A serine at the start of a helix, flanked by an asparagine and a leucine, marks the binding site on this target, a phosphopantetheine-containing protein from Bacillota. Beside it lies a hydrophobic patch with a polar rim.

Target sequence: MDSVKIIRNFINENLITFNEDAAFTDEDDIFKLGFVNSLFAMKLLTFIENEFNIKVENEEMELSNFNSVSNIVGFIDRKIKNN

The starting design is an 89-residue minibinder: MKTEKELERERAERRKAQLRFFIQVVYAEADQIKEHPENYPPEVPEEMKKALDLIDEIKKIVEYSDSLEELDKYEDLLMKMLEEIFKNA

Here is the predicted structure of the unmutated complex.
């Protein structure tokens, strides 16, 4: 399964509705741009762990790991490679 | 082999890490709401402002707690506050 496509789809399913014409790149900070809210952040960690069968360690729970498609996918790829 | 006490401490530390992460996101979200209140239902800026006072208190308690039961209670409280704020978003 393509990690980038999975993460893009998950973000698109959780976009705030007032951003109907919002376009984001894989490098855009989705929290700083306001495209998703804090409830999304609560769902995101669980989604990543379940979808990719990885564990997000306590010291890895930092916003910089999860604030863009590129950062999320890079995190996932590193966890899979190291496991 | 880990003891029951060691396992409970590990679970508490994980809950603290999760809460610190969620609080980071809430602060970033609060900044976005403050900068662009027109992008949110009109009640959201004031509700988030009220919630931040409570979130500041939760952050302090999380830092010093070793009680999994207490940390779970505050996670539930944080979830319910956020759900109420964004129920119409």
């Amino acid at each position: 399964m393509d990690s980038v496509k999975i993460i893009r789809n998950f973000i698109n399913e959780n976009l705030i509705t007032f951003n109907e014409d919002a376009a984001f790149t894989d490098e855009d900070d989705i929290f700083k741009l306001g495209f998703v809210n804090s409830l999304f952040a609560m769902k995101l960690l669980t989604f990543i762990e379940n979808e990719f069968n990885i564990k997000v360690e306590n010291e890895e729970m930092e916003l910089s790991n999860f604030n863009s498609v590129s950062n999320i996918v890079g995190f996932i790829d590193r966890k899979i490679k190291n496991n | 082999m880990k003891t029951e006490k060691e396992l409970e401490r590990e679970r508490a530390e994980r809950r603290k890490a999760q809460l610190r992460f969620f609080i980071q996101v809430v602060y970033a979200e609060a900044d976005q709401i403050k900068e662009h209140p027109e992008n949110y239902p009109p009640e959201v800026p004031e509700e988030m402002k009220k919630a931040l006072d409570l979130i500041d208190e939760i952050k302090k308690i999380v830092e010093y707690s070793d009680s999994l039961e207490e940390l779970d209670k505050y996670e539930d409280l944080l979830m319910k506050m956020l759900e109420e704020i964004f129920k119409n978003a």

The serine is the target's S38. The binder lays helix 1 across it and the neighboring patch, while helix 3 covers target L39 and M42. All structures and binding changes here are computed rather than measured, reflecting how a model rates each variant's interface. Each mutant edits the running best binder and is compared with it.

## Mutant 1: A17N and M79W

Together, A17N and M79W are predicted to be neutral. On helix 1, the asparagine rests against target N58 as the alanine did. On helix 3, the tryptophan keeps the methionine's contact with target M42 and also reaches L39 and K43. Binder R14 loses its hydrogen bond to target N58, so gains and losses may cancel. Neither edit is kept.

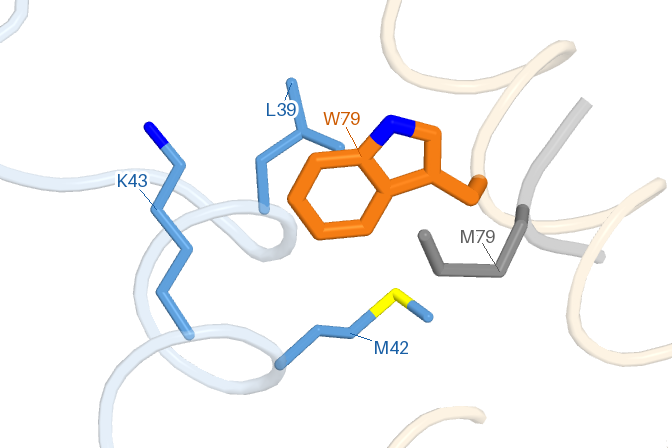
M79W, with the old side chain in gray, the new one in orange, and target L39, M42 and K43 in blue. Dashes in these pictures mark polar contacts in a single prediction; some don't hold up in repeat predictions, and the text doesn't count them.

## Mutant 2: A89Q

A89Q is predicted to be beneficial and enters the running best. The alanine, in the loop at the binder's C terminus, has no stable partner, whereas glutamine lies against target I16. Its greater length probably lets it reach the edge of the site.

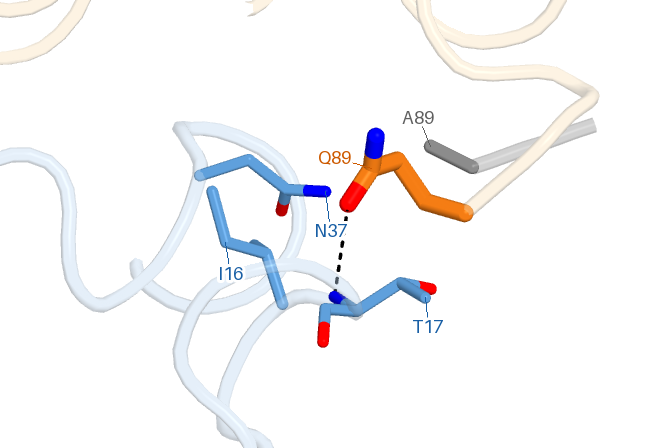
A89Q with target I16, T17 and N37.

## Mutant 3: Q18M

The prediction for Q18M is neutral, so glutamine stays. Both side chains extend from helix 1 to target M61. Making this contact more hydrophobic brings no new partner and no evident advantage.

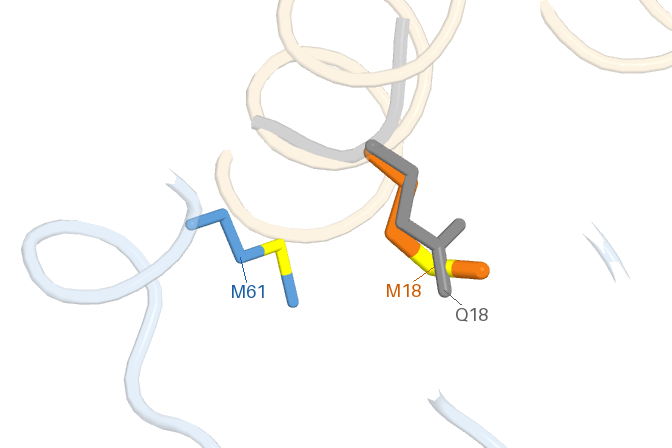
Q18M beside target M61.

## Mutant 4: A17S

A17S is predicted to be neutral and is set aside. Serine touches target N58, as alanine and asparagine do, and its hydroxyl adds no hydrogen bond to the target. This helix 1 position seems to tolerate small polar groups without rewarding them.

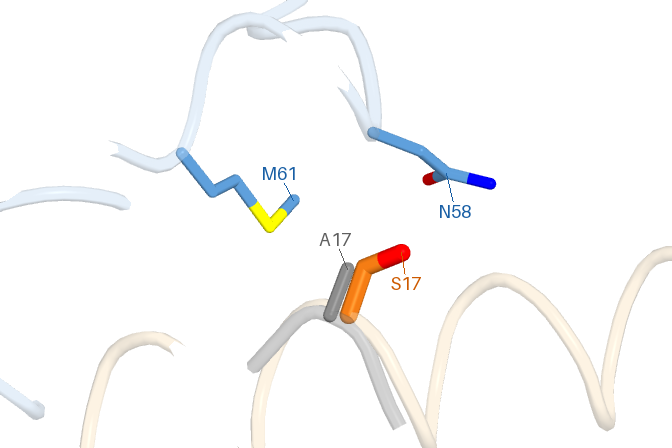
A17S near target N58 and M61.

## Mutant 5: F21Q and F22G

Combining F21Q with F22G is predicted to be strongly deleterious. In the running best, binder F21 sits among target L45, M61, E62, L63 and F66, and its helix 1 neighbor F22 leans on target M42. The mutant cannot be placed reliably on the target. Removing both rings probably strips away central hydrophobic packing, and glycine may also weaken the helix, but this pair cannot apportion the loss. Both edits are dropped.

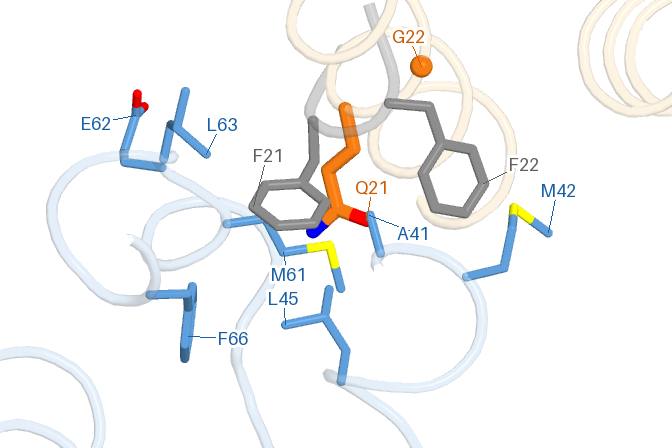
F21Q and F22G laid onto the earlier design's pose, with target M42, L45, M61, L63 and F66.

## Mutant 6: A28Y

A28Y has a neutral predicted effect, and alanine remains. From helix 1, alanine touches target F31, while tyrosine also meets target K32 and L63 and hydrogen bonds to target D29. Elsewhere, binder R14 and Q32 lose their packing against target N58 and G34, respectively. A richer set of local contacts need not improve the whole interface.

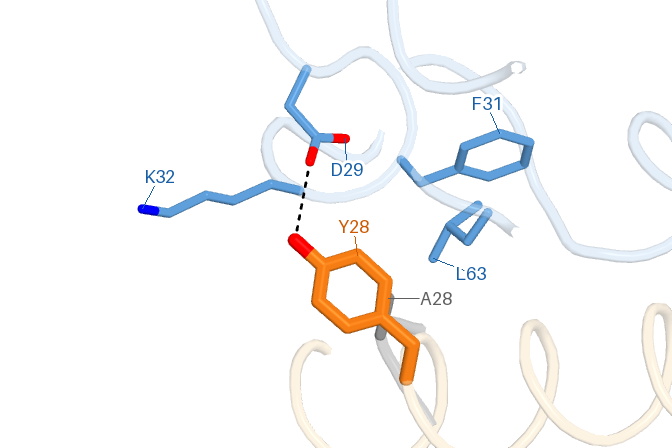
A28Y with target D29, F31, K32 and L63.

## Mutant 7: E13Q

E13Q is predicted to be neutral and is not retained. Glutamate and glutamine both merely graze target N58 from helix 1, so the charge appears to matter little here.

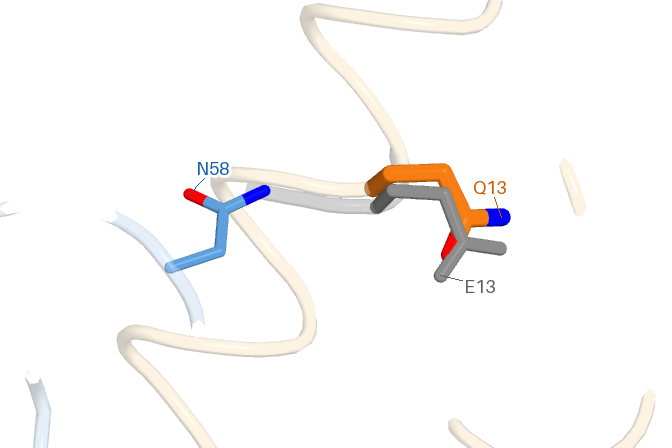
E13Q near target N58.

## Mutant 8: E13D

For E13D, the prediction is again neutral, leaving glutamate in place. Aspartate keeps the charge on a shorter side chain and only brushes target N58. The indifference to both length and charge suggests a peripheral position.

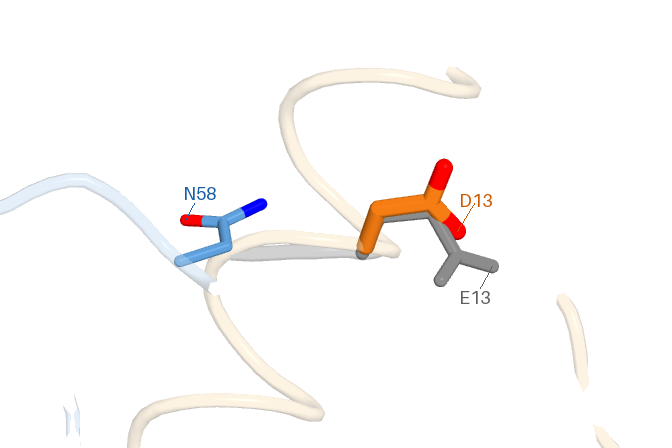
E13D near target N58.

## Mutant 9: Q32N and F86M

The pair Q32N and F86M is predicted to be neutral. On helix 1, the asparagine trades glutamine's packing against target G34 for hydrogen bonding to the backbone of target F31 and K32. On helix 3, methionine preserves the ring's contact with target N37 and adds L39. The arrangements seem comparable, and the running best is unchanged.

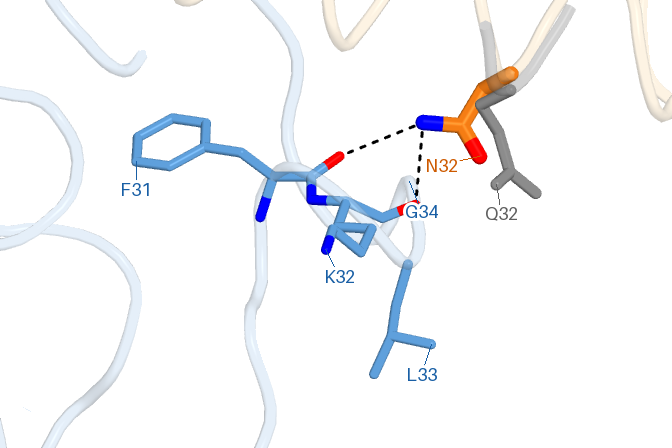
Q32N with target F31, K32, L33 and G34.

## Mutant 10: V25A

V25A is predicted to be beneficial and is carried forward. Valine on helix 1 contacts target F31, S38 and A41, and alanine keeps F31 and S38. Binder F22 now reaches target L39 and binder V26 meets target S38, although binder M79 leaves target M42. The smaller side chain may let the helix settle more comfortably, and alanine also generally suits a helix better than β-branched valine.

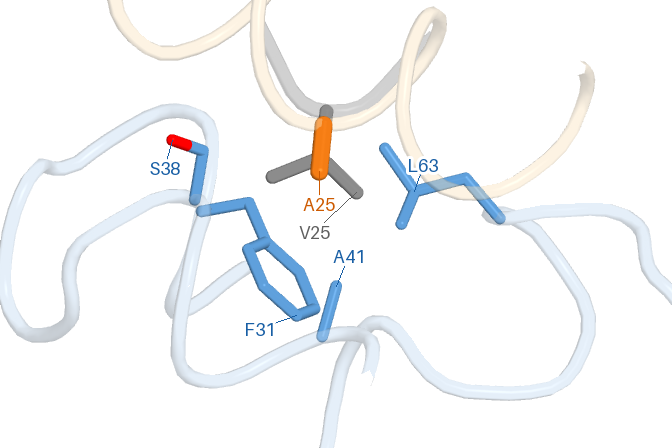
V25A with target F31, S38, A41 and L63.

## Mutant 11: V26L and E29S

V26L with E29S is predicted to be deleterious, and neither helix 1 edit is kept. Binder E29 lies against target N37 and S38, hydrogen bonding to both the backbone and side chain of S38. Serine loses these bonds and only skims target F31, V36 and N37, while leucine loosens valine's contact with target S38. A carboxylate suits the exposed backbone amides at the start of a helix, so its loss is a plausible cause, though V26L may contribute.

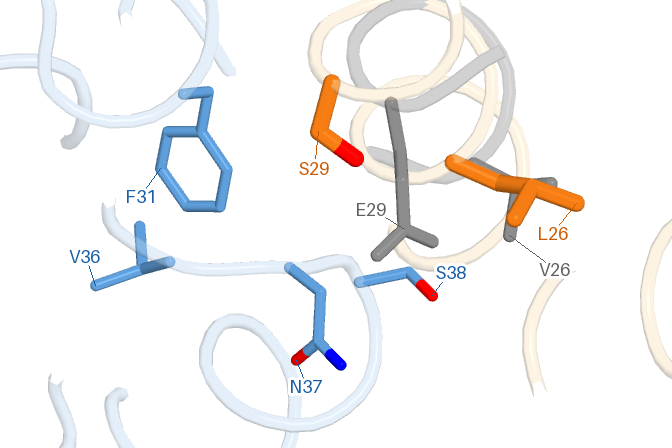
E29S and V26L with target F31, V36, N37 and S38.

## Mutant 12: Y40H and L82M

Y40H and L82M together give a neutral prediction and are left behind. In a binder loop, tyrosine rests on target F18, whereas histidine finds no lasting partner. On helix 3, methionine takes over leucine's contact with target L39. The tyrosine's contact appears dispensable, at least in this pairing.

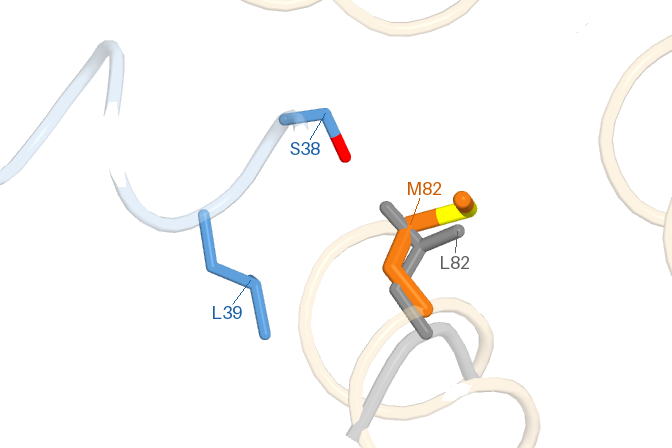
L82M beside target S38 and L39.

## Mutant 13: L82I

L82I is predicted to be neutral, so leucine stays. Isoleucine meets target L39 just as leucine and methionine do, suggesting that this helix 3 position accepts hydrophobic side chains of several shapes.

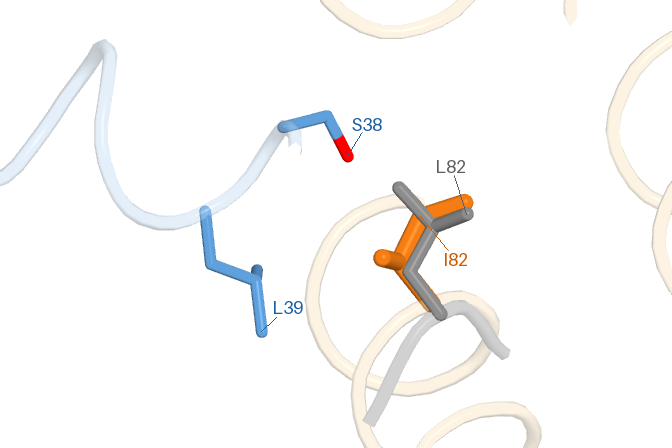
L82I beside target S38 and L39.

## Mutant 14: R14E and F22I

The predicted effect of R14E with F22I, both on helix 1, is neutral. Arginine forms a salt bridge with target E49 and hydrogen bonds to target N58 and the V56 backbone, but sits near the positive target K55. Glutamate gives up those bonds and pairs with K55, perhaps compensating by turning repulsion into attraction. Isoleucine keeps phenylalanine's contact with target S38 but loses L39 and M42, while binder F21 picks up target M42. Neither edit is adopted.

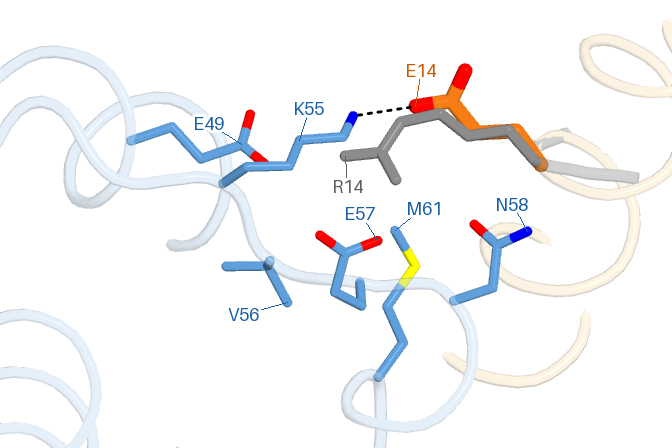
R14E with target E49, K55, V56 and N58.

## Mutant 15: Q24R

Q24R is predicted to be deleterious and is discarded. Glutamine on helix 1 hydrogen bonds to target E62 and the backbone of target L63, and also packs against L63. Arginine replaces all this with a salt bridge to E62. An exposed charge pair probably cannot repay the loss of a closely fitted amide.

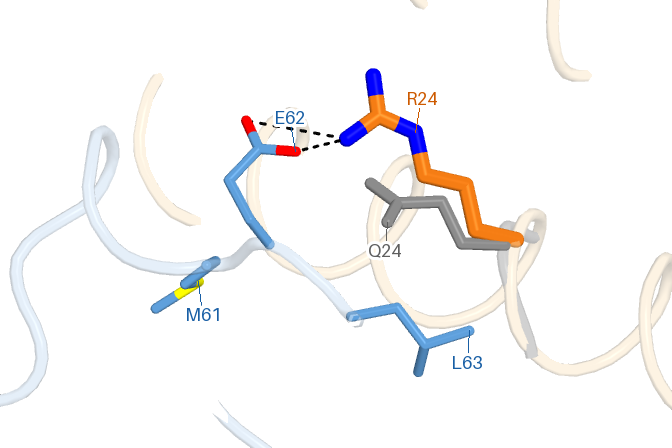
Q24R with target M61, E62 and L63.

## Mutant 16: F21D

F21D is predicted to be strongly deleterious, so phenylalanine stays. Its ring reaches from helix 1 to target A41, L45, M61, E62, L63 and F66, whereas the aspartate mutant has no trustworthy bound arrangement. A short, charged side chain would leave this largely nonpolar pocket unfilled and be costly to bury. Here an edit at position 21 alone is enough for a large predicted loss.

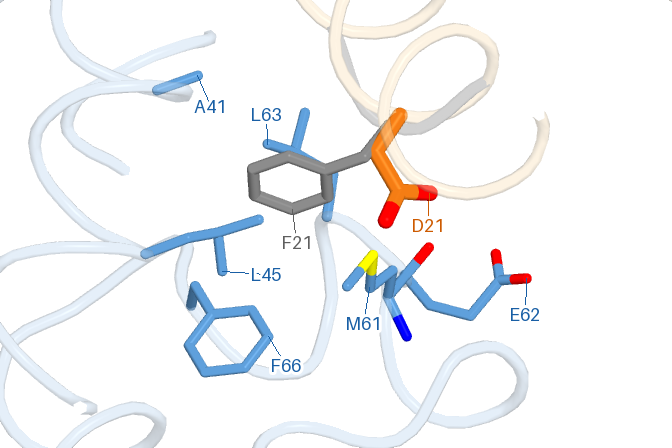
F21D laid onto the earlier design's pose, with target A41, L45, M61, E62, L63 and F66.

## Mutant 17: E29D

E29D is predicted to be beneficial and joins the running best. Aspartate preserves glutamate's packing against target N37 and S38 and its hydrogen bonds to S38, so the local contacts do not explain the gain. The shorter side chain may shift helix 1 and the rest of the binder: binder Q32 gains a hydrogen bond to the backbone of target K32, and binder Q89 gains one to target N37. Meanwhile, binder F22 and V26 lose contact with target L39 and S38, respectively.

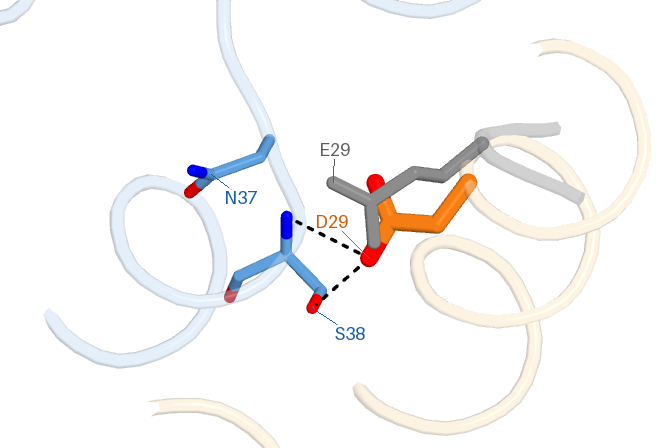
E29D with target N37 and S38.

## Mutant 18: F22L and E75F

Together, F22L and E75F are predicted to be beneficial, and both are kept. On helix 1, phenylalanine touches target A41 and M42, while leucine touches S38 and M42. On helix 3, a glutamate that hardly reaches target M42 becomes a ring that packs against it. Binder Q18 and F21 also gain contact with M42. A more complete hydrophobic enclosure of this methionine may explain the result, though neither edit can be credited alone.

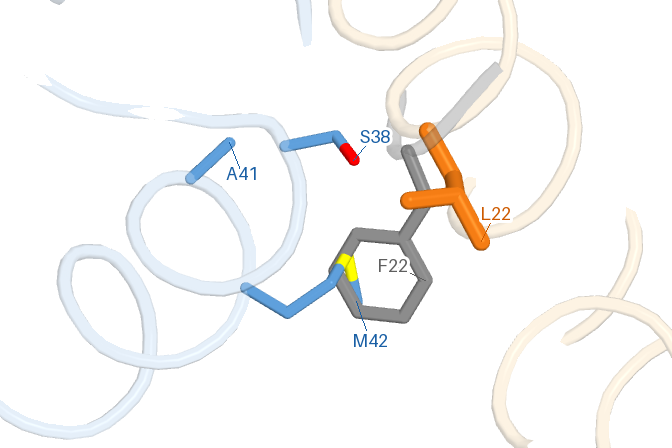
F22L with target S38, A41 and M42.

## What the target wants

The best design overall carries F22L, V25A, E29D, E75F and A89Q. Its interface is modelled with confidence, and it is predicted to bind far better than the start.

Its sequence is: MKTEKELERERAERRKAQLRFLIQAVYADADQIKEHPENYPPEVPEEMKKALDLIDEIKKIVEYSDSLEELDKYFDLLMKMLEEIFKNQ

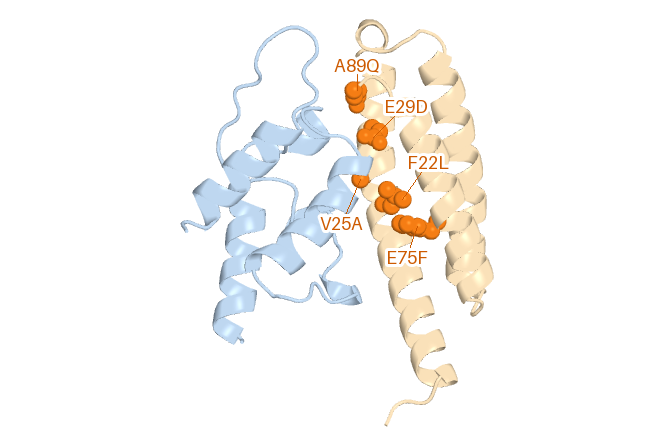
The whole final complex, with the target in pale blue, the binder in pale orange, and side chains that differ from the start as orange spheres.

The predictions favor a large hydrophobic anchor at binder position 21, here phenylalanine, in the pocket around target L45, M61, L63 and F66. They also favor fitted polar groups nearby: glutamine at binder position 24 for target E62 and the L63 backbone, and a carboxylate at position 29, preferably aspartate, for target S38. Between these, alanine is preferred to valine at position 25. Leucine at 22 and phenylalanine at 75 are favored as a pair around target M42, as is glutamine at 89 beside target I16 and N37.

Binder positions 13, 17, 18, 28 and 82 tolerate the alternatives tried, and extra contacts alone do not ensure a predicted gain. The changes to avoid are a small polar or charged replacement for the anchor, arginine at 24, and serine at 29 combined with leucine at 26.